Substitutions in a minibinder against a Streptomyces DUF403 domain-containing protein

Target sequence: MGEDGYRLLGRHRQERGTALGALADLVCSTAREADRLHGKLRRHAAHVRDRLDDTLNPRVDPALIPACGLLTSTGHTTDLHAARFAQQMNQLTLVLESYQAAVRRTGV

Starting binder sequence: NEIEEAMSKAIEAAKKGGSSLLYMVLILLAIVEEEEEEEEEEEGSEDSEERRREIIHSFMSKLYHALILQ

The two are predicted to dock like this:
Amino acid sequence: MGEDGYRLLGRHRQERGTALGALADLVCSTAREADRLHGKLRRHAAHVRDRLDDTLNPRVDPALIPACGLLTSTGHTTDLHAARFAQQMNQLTLVLESYQAAVRRTGV
Amino acid sequence: NEIEEAMSKAIEAAKKGGSSLLYMVLILLAIVEEEEEEEEEEEGSEDSEERRREIIHSFMSKLYHALILQ
């Protein structure tokens, strides 16, 4: 029976102007940003995959492949998004720890 | 144990790609709340708080790994 536990986060978010309410909002916003960054990472990884497929396809016109480096800018962008997603997941973990500790201190 | 089983089921759901991170967070908080109910008899134990922290870290590490390996 954990139905009320699922609702605690929503209840605390409604308590505007409290530290617990602020933490609950931060949990939700941090999780949503992590979702967004995960999707962004997957889209950029798919672009890298597509560029590699083009290179491996013997029917692709070699003149359409950039002479300065197939993956230079795409690779840097994908690495950047991977780092951002990892950082966001670490942040979410820390916010969850803070939120759970605050919930325990208030006796709930 | 039941906590490890619940965590595993949630992670498998995330691997199927249908669950948002907010939903996964809600599942995690329910798991942690279940642990708190067992620990209410011990009240205020630092070991209990560290165990809850370990549950959170373990779940989030497994979730991150699952999402990166999709």

Every structure and binding effect described here is a computational prediction, not a measurement.

Q: Each trial alters the reference, the best binder so far, which is initially the starting design. Is Leu26→Glu predicted to be harmful or helpful to the complex?

A: Very harmful, so the reference stays. Leu26, in the binder's second helix, packs against target Tyr6 and Leu9. Glutamate puts a charge in place of that hydrophobic side chain, which may cost some packing. However, the variant has no reliable bound model in which to check this.

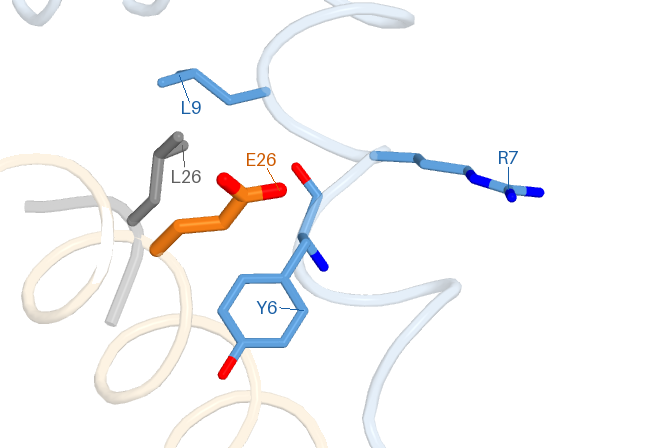
Leu26→Glu overlaid on the reference pose near target Tyr6, Arg7 and Leu9, with the old side chain gray, the new one orange and target residues blue. Throughout, dashed lines are the polar contacts of just the one model drawn; the text counts only contacts that most of the models share.

Q: If Leu67→Gln were made, would predicted binding suffer?

A: Yes, severely, and the substitution is dropped. Leu67, late in the binder's third helix, rests against target His38 and Phe85 and makes a backbone hydrogen bond to His38. No dependable pose emerges with glutamine. It could in principle keep a backbone bond, so the likelier problem is a polar amide where leucine covered two rings.

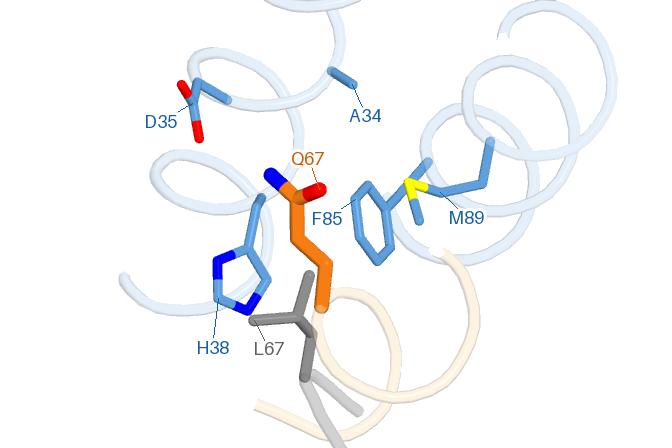
Leu67→Gln overlaid on the reference pose near target His38, Phe85 and Met89.

Q: How would Val25→Thr + Glu36→Gln + Tyr64→Val + Leu67→Ser change the binder's modelled engagement with the target?

A: It weakens engagement greatly and is discarded. In the reference, Val25 packs against target Leu92 and Leu96, Glu36 hydrogen-bonds to Gln100, and Tyr64 covers Phe85, Ala86 and Met89, next to Leu67. The substitutions shrink or add polarity to three hydrophobic contacts and remove a charge. With no trustworthy pose, their individual effects cannot be separated.

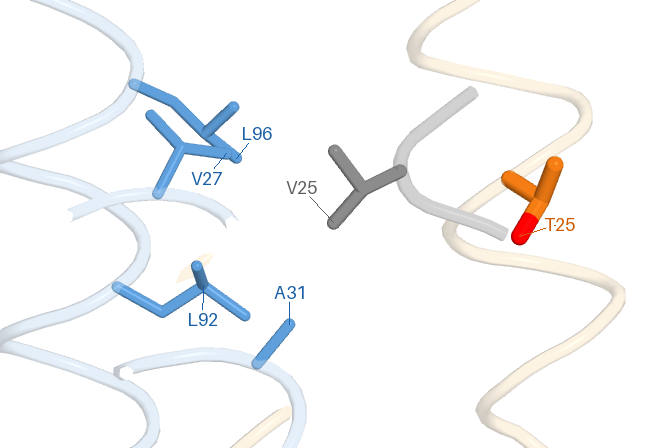
Val25→Thr overlaid on the reference pose near target Ala31, Leu92 and Leu96.

Q: Which direction does predicted affinity move with Glu33→Met + Glu36→Lys + Glu40→Asp + His57→Phe?

A: Sharply downward, leaving the reference in place. Binder Glu33 hydrogen-bonds to the backbone of target Gly5, Glu36 to Gln100 and His57 to Glu97, while Glu40, in a loop, only grazes Arg104. Methionine and phenylalanine cannot replace those polar bonds, and lysine reverses a charge. Any of these might contribute, but the variant cannot be placed confidently on the target.

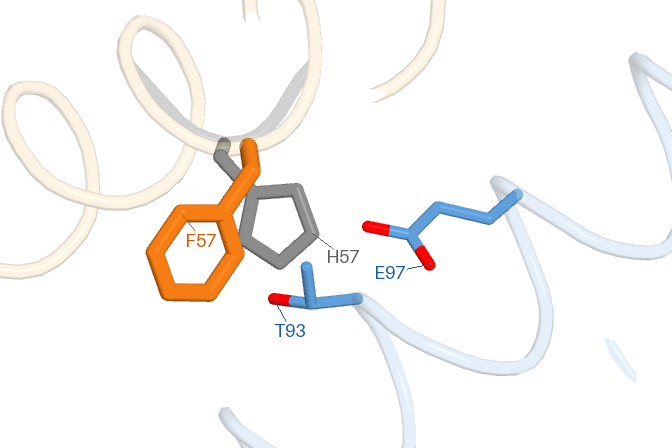
His57→Phe overlaid on the reference pose near target Thr93 and Glu97.

Q: Is Leu21→Glu + Val25→His + Leu29→Tyr + Glu36→His expected to harm or help the complex?

A: It harms it badly and is not kept. All four positions lie along the binder's second helix. Leu21 packs against target Ala34, Asp35 and Met89, Val25 against Leu92 and Leu96, and Leu29 against Leu96 and Tyr99. A new acid beside Asp35 and larger polar rings on this hydrophobic stripe are plausible liabilities, though no credible pose is available to test either idea.

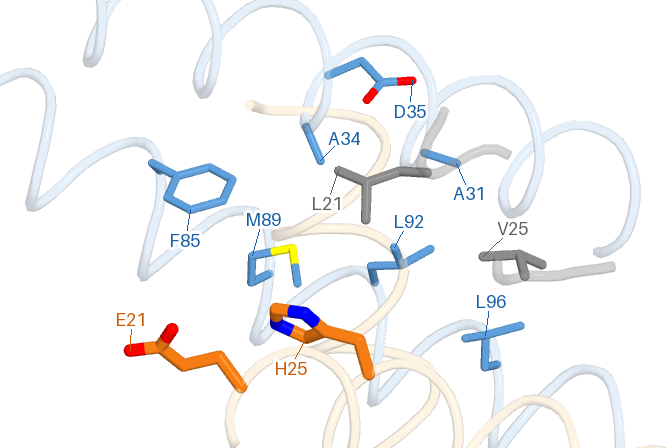
Leu21→Glu + Val25→His overlaid on the reference pose near target Asp35, Met89, Leu92 and Leu96.

Q: Would modelled binding suffer if Leu21→Ile were made?

A: No, it would improve, and this variant becomes the reference. Isoleucine keeps leucine's packing against target Ala34, Asp35 and Met89 and its backbone hydrogen bond to Asp35, and it also reaches Phe85. Neighbouring binder Leu22 gains its own backbone bond to Asp35. The two side chains are equal in size and both hydrophobic, so the benefit probably comes from shape: isoleucine branches closer to the backbone and may seat the start of the helix better.

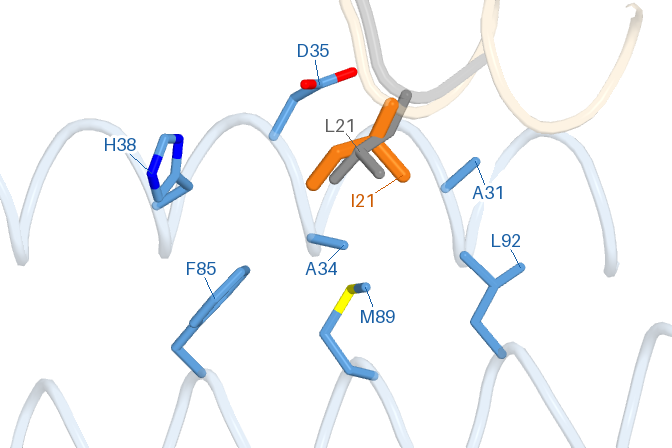
Leu21→Ile near target Ala34, Asp35, Phe85 and Met89.

Q: How would Ile21→Gly + Leu26→Thr + Glu43→Ser + Glu49→Phe change predicted engagement?

A: It weakens engagement drastically, so the Ile21 design remains the reference. Glycine removes the side chain that reaches target Phe85 and Met89, and threonine offers less hydrophobic surface to Tyr6 and Leu9. Serine cannot keep the salt bridge that binder Glu43, in a loop, makes to target Arg104 in this reference. Glu49 is only marginally in contact. The variant has no convincing pose, and no single loss can be blamed.

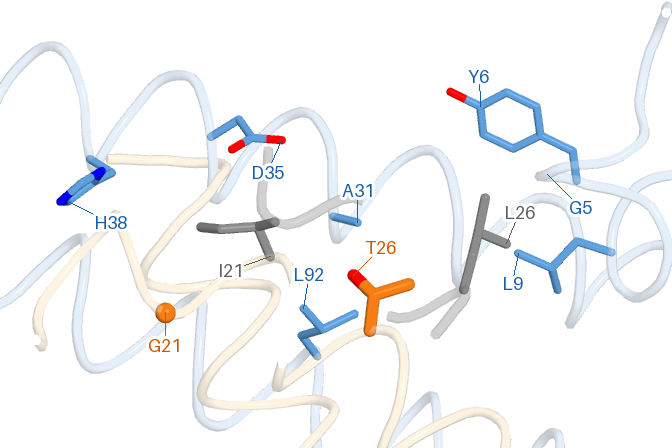
Ile21→Gly + Leu26→Thr overlaid on the reference pose near target Tyr6, Leu9, Ala31 and Asp35.

Q: Which way does computed affinity move with Ile21→Gly + Leu26→Phe + Leu29→Trp + Arg53→His?

A: Far downward, and the set is rejected. Again the Ile21 side chain disappears. Aromatic rings replace Leu26 and Leu29, the latter nestled among target Leu9, Leu96 and Tyr99, while histidine shortens binder Arg53, which lies against target Glu97. A gap at one site and crowding at another could both matter, but the bound arrangement is too uncertain to say.

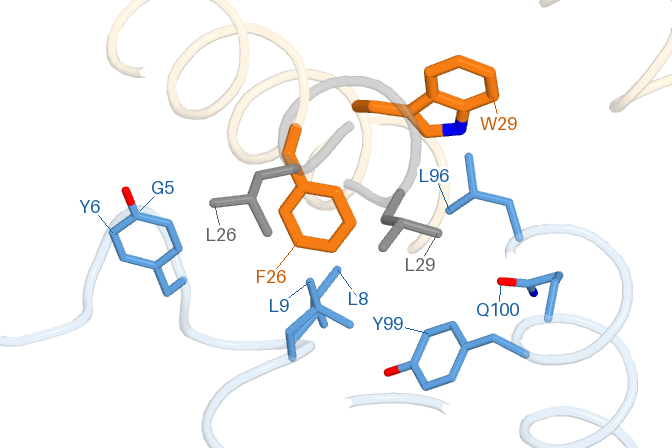
Leu29→Trp + Leu26→Phe overlaid on the reference pose near target Tyr6, Leu9, Leu96 and Tyr99.

Q: Is Ser20→Trp harmful or helpful to the predicted complex?

A: Strongly harmful, so serine stays. Ser20 sits in the binder loop just before the second helix and only brushes target Asp35. With tryptophan, this position makes a backbone hydrogen bond to Asp35, so the contacts do not explain the decline. Serine often stabilizes the start of a helix, and a bulky ring may serve that role poorly, but this is conjecture.

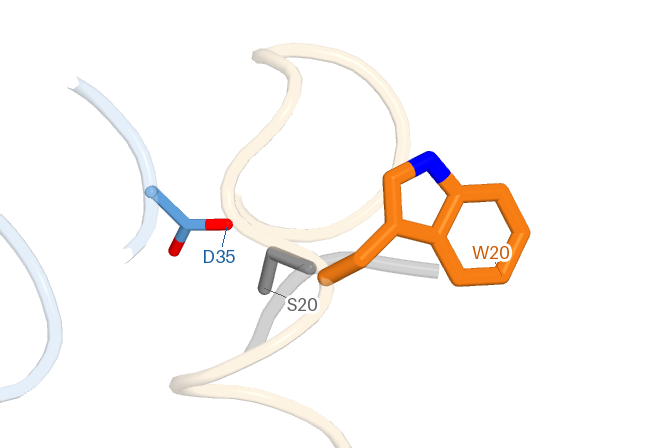
Ser20→Trp beside target Asp35.

Q: If Leu26→Glu were made in the Ile21 reference, would predicted binding suffer?

A: No, it would hold roughly steady, and the reference is unchanged. Glu26 still lies against target Tyr6 and Leu9 and also contacts Arg7, though without a salt bridge. The same substitution was very damaging in the starting design, so this site cannot simply forbid a charge. Perhaps Ile21 secures the helix well enough to make Leu26 dispensable.

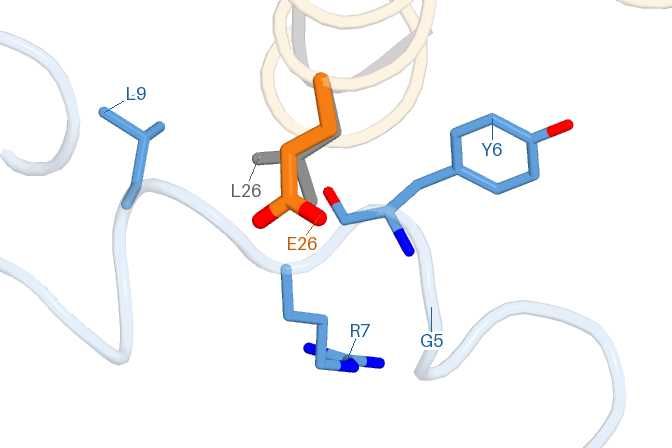
Leu26→Glu near target Tyr6, Arg7 and Leu9.

Q: What would Leu28→Ser + Glu43→Asp + Arg53→Met + Leu63→Phe do to modelled engagement?

A: It weakens engagement greatly and is set aside. Binder Leu28 has little contact with target Leu96, but might support the binder's own fold. Aspartate shortens the acid that pairs with target Arg104, methionine removes a positive charge beside Glu97, and phenylalanine adds bulk where Leu63 meets Met89. No reliable complex is obtained, so the cause is unresolved.

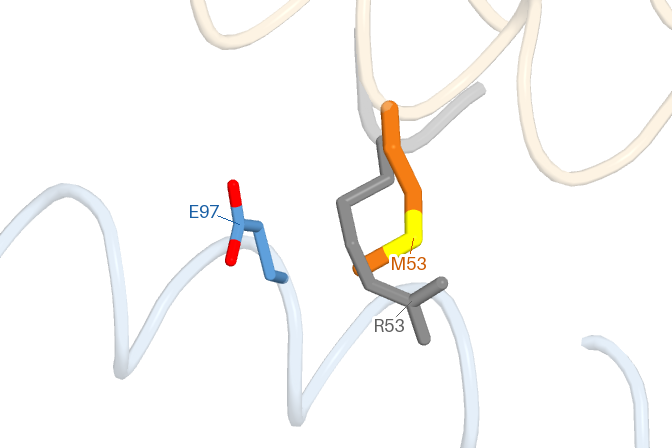
Arg53→Met overlaid on the reference pose beside target Glu97.

Q: Which direction does predicted affinity move with Arg52→Ala?

A: Essentially nowhere, and the reference keeps arginine. Arg52, in the binder's third helix, packs against target Arg104, bringing two positive charges close together. Alanine only skims Gln100 and Arg104, while binder Leu26 picks up a contact with target Gly5. Relief of repulsion may offset the lost packing, or neither may matter much.

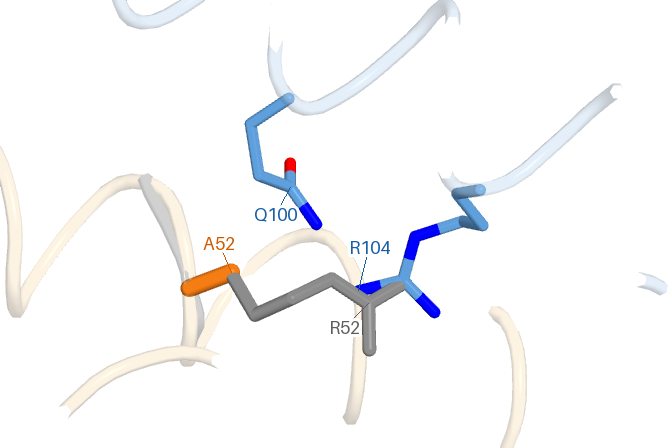
Arg52→Ala near target Gln100 and Arg104.

Q: Is Leu26→Asn computed to be harmful or helpful?

A: Neither; it is roughly neutral and is not adopted. Asparagine keeps the contact with target Tyr6, gives up Leu9 and gains Gly5. With Ile21 present, binder position 26 thus accepts both an acid and an amide, which suggests that its hydrophobic packing contributes little in this reference.

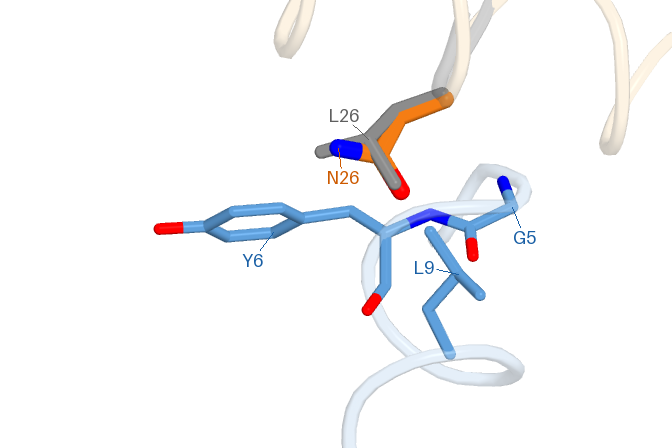
Leu26→Asn near target Gly5, Tyr6 and Leu9.

Q: If Ile21→Pro + Glu33→Met + Glu43→Arg + Glu49→Phe were made, would predicted binding suffer?

A: Yes, heavily, and none of these is retained. Proline lacks the backbone NH that could donate a hydrogen bond to target Asp35, and it reshapes the packing at binder position 21. Arg43 turns a salt-bridge partner of target Arg104 into a like charge. Glu33 and Glu49 have only glancing contacts in this reference, making them less obvious suspects, but there is no dependable pose to settle it.

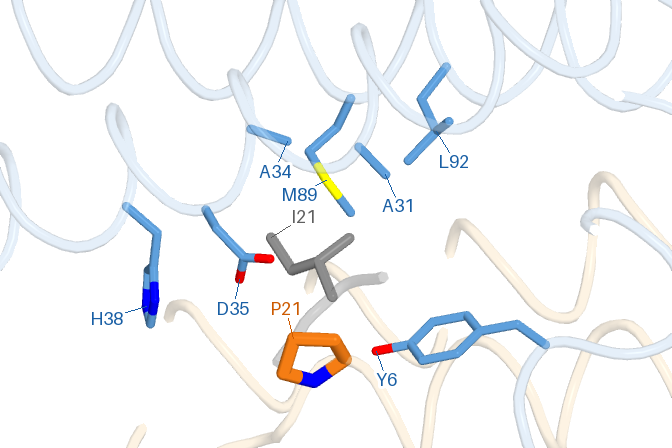
Ile21→Pro overlaid on the reference pose near target Ala34, Asp35 and Met89.

Q: How would Val25→Leu change the binder's predicted engagement?

A: It weakens engagement, so valine stays. Leucine packs against the same target residues, Leu92 and Leu96, and the differences appear a helical turn away. Binder Ile21 loses contact with target Phe85 and Met89, and Leu22 loses its backbone bond to Asp35. The larger side chain may be nudging the helix out of its seat.

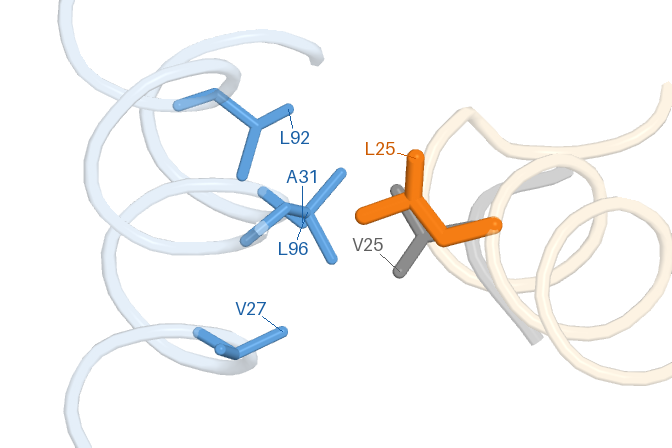
Val25→Leu near target Ala31, Leu92 and Leu96.

Q: Which direction does expected affinity move with Tyr23→Glu + Leu26→Glu + Ser45→Glu + His57→Arg?

A: Upward, and this variant becomes the reference. Binder His57 only grazes target Thr93 and Glu97 in the Ile21 design, whereas Arg57 packs against Glu97 and forms a salt bridge with it. Glu45, previously a serine with no lasting contact, just reaches target Arg104. Position 23 has no stable contact before or after, and Glu26 merely brushes Leu9. Binder Ile21 trades Met89 for Ala31, and Leu22 loses its bond to Asp35, so neither lost contact seems essential. The salt bridge is an appealing explanation, but no trial tests Arg57 alone.

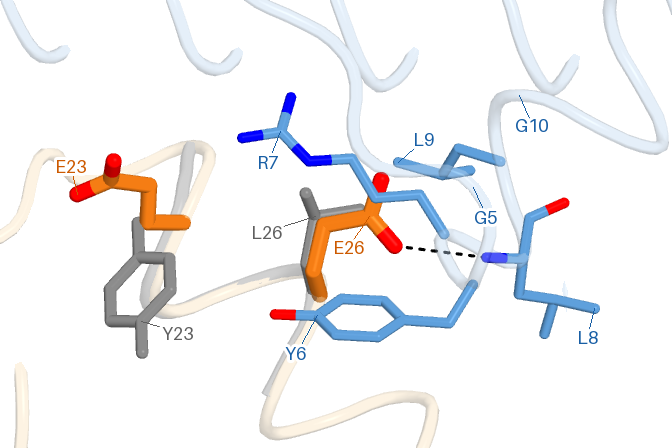
Leu26→Glu + Tyr23→Glu near target Tyr6, Arg7, Leu8 and Leu9.

The best design overall carries Leu21→Ile + Tyr23→Glu + Leu26→Glu + Ser45→Glu + His57→Arg. Its interface is modelled with confidence, and it is predicted to bind far better than the starting design.

Final binder sequence: NEIEEAMSKAIEAAKKGGSSILEMVEILLAIVEEEEEEEEEEEGEEDSEERRREIIRSFMSKLYHALILQ

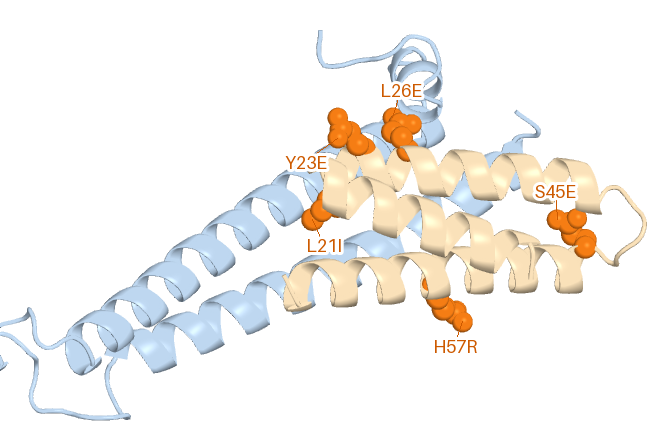
The whole final complex, with the target pale blue, the binder pale orange and side chains that differ from the start as orange spheres.

For this target, the predictions favor a hydrophobic face built from two binder helices. In the second helix, Ile21 packs against target Ala31, Ala34, Asp35 and Phe85, and is preferred to leucine. Leu22 covers Cys28 and Ala31, a compact Val25 suits Leu92 and Leu96, and Leu29 meets Leu9, Leu96 and Tyr99. In the third helix, Ile56, Met60, Leu63 and Tyr64 follow the target helix from Gln100 back to Phe85, although none is tested alone. Leu67 completes the face against His38 and Phe85.

Around that face, the best model favors complementary polar groups: binder Arg57 with target Glu97, Glu36 with Gln100 and Arg104, and Gln70 with Arg42. Position 52 tolerates alanine, and position 26 tolerates polar residues when Ile21 is present. The predictions argue against tryptophan at 20, leucine at 25 and glutamine at 67. Glycine, proline or glutamate at 21 and aromatic rings at 29 also look unpromising, though that evidence comes only from combined substitutions.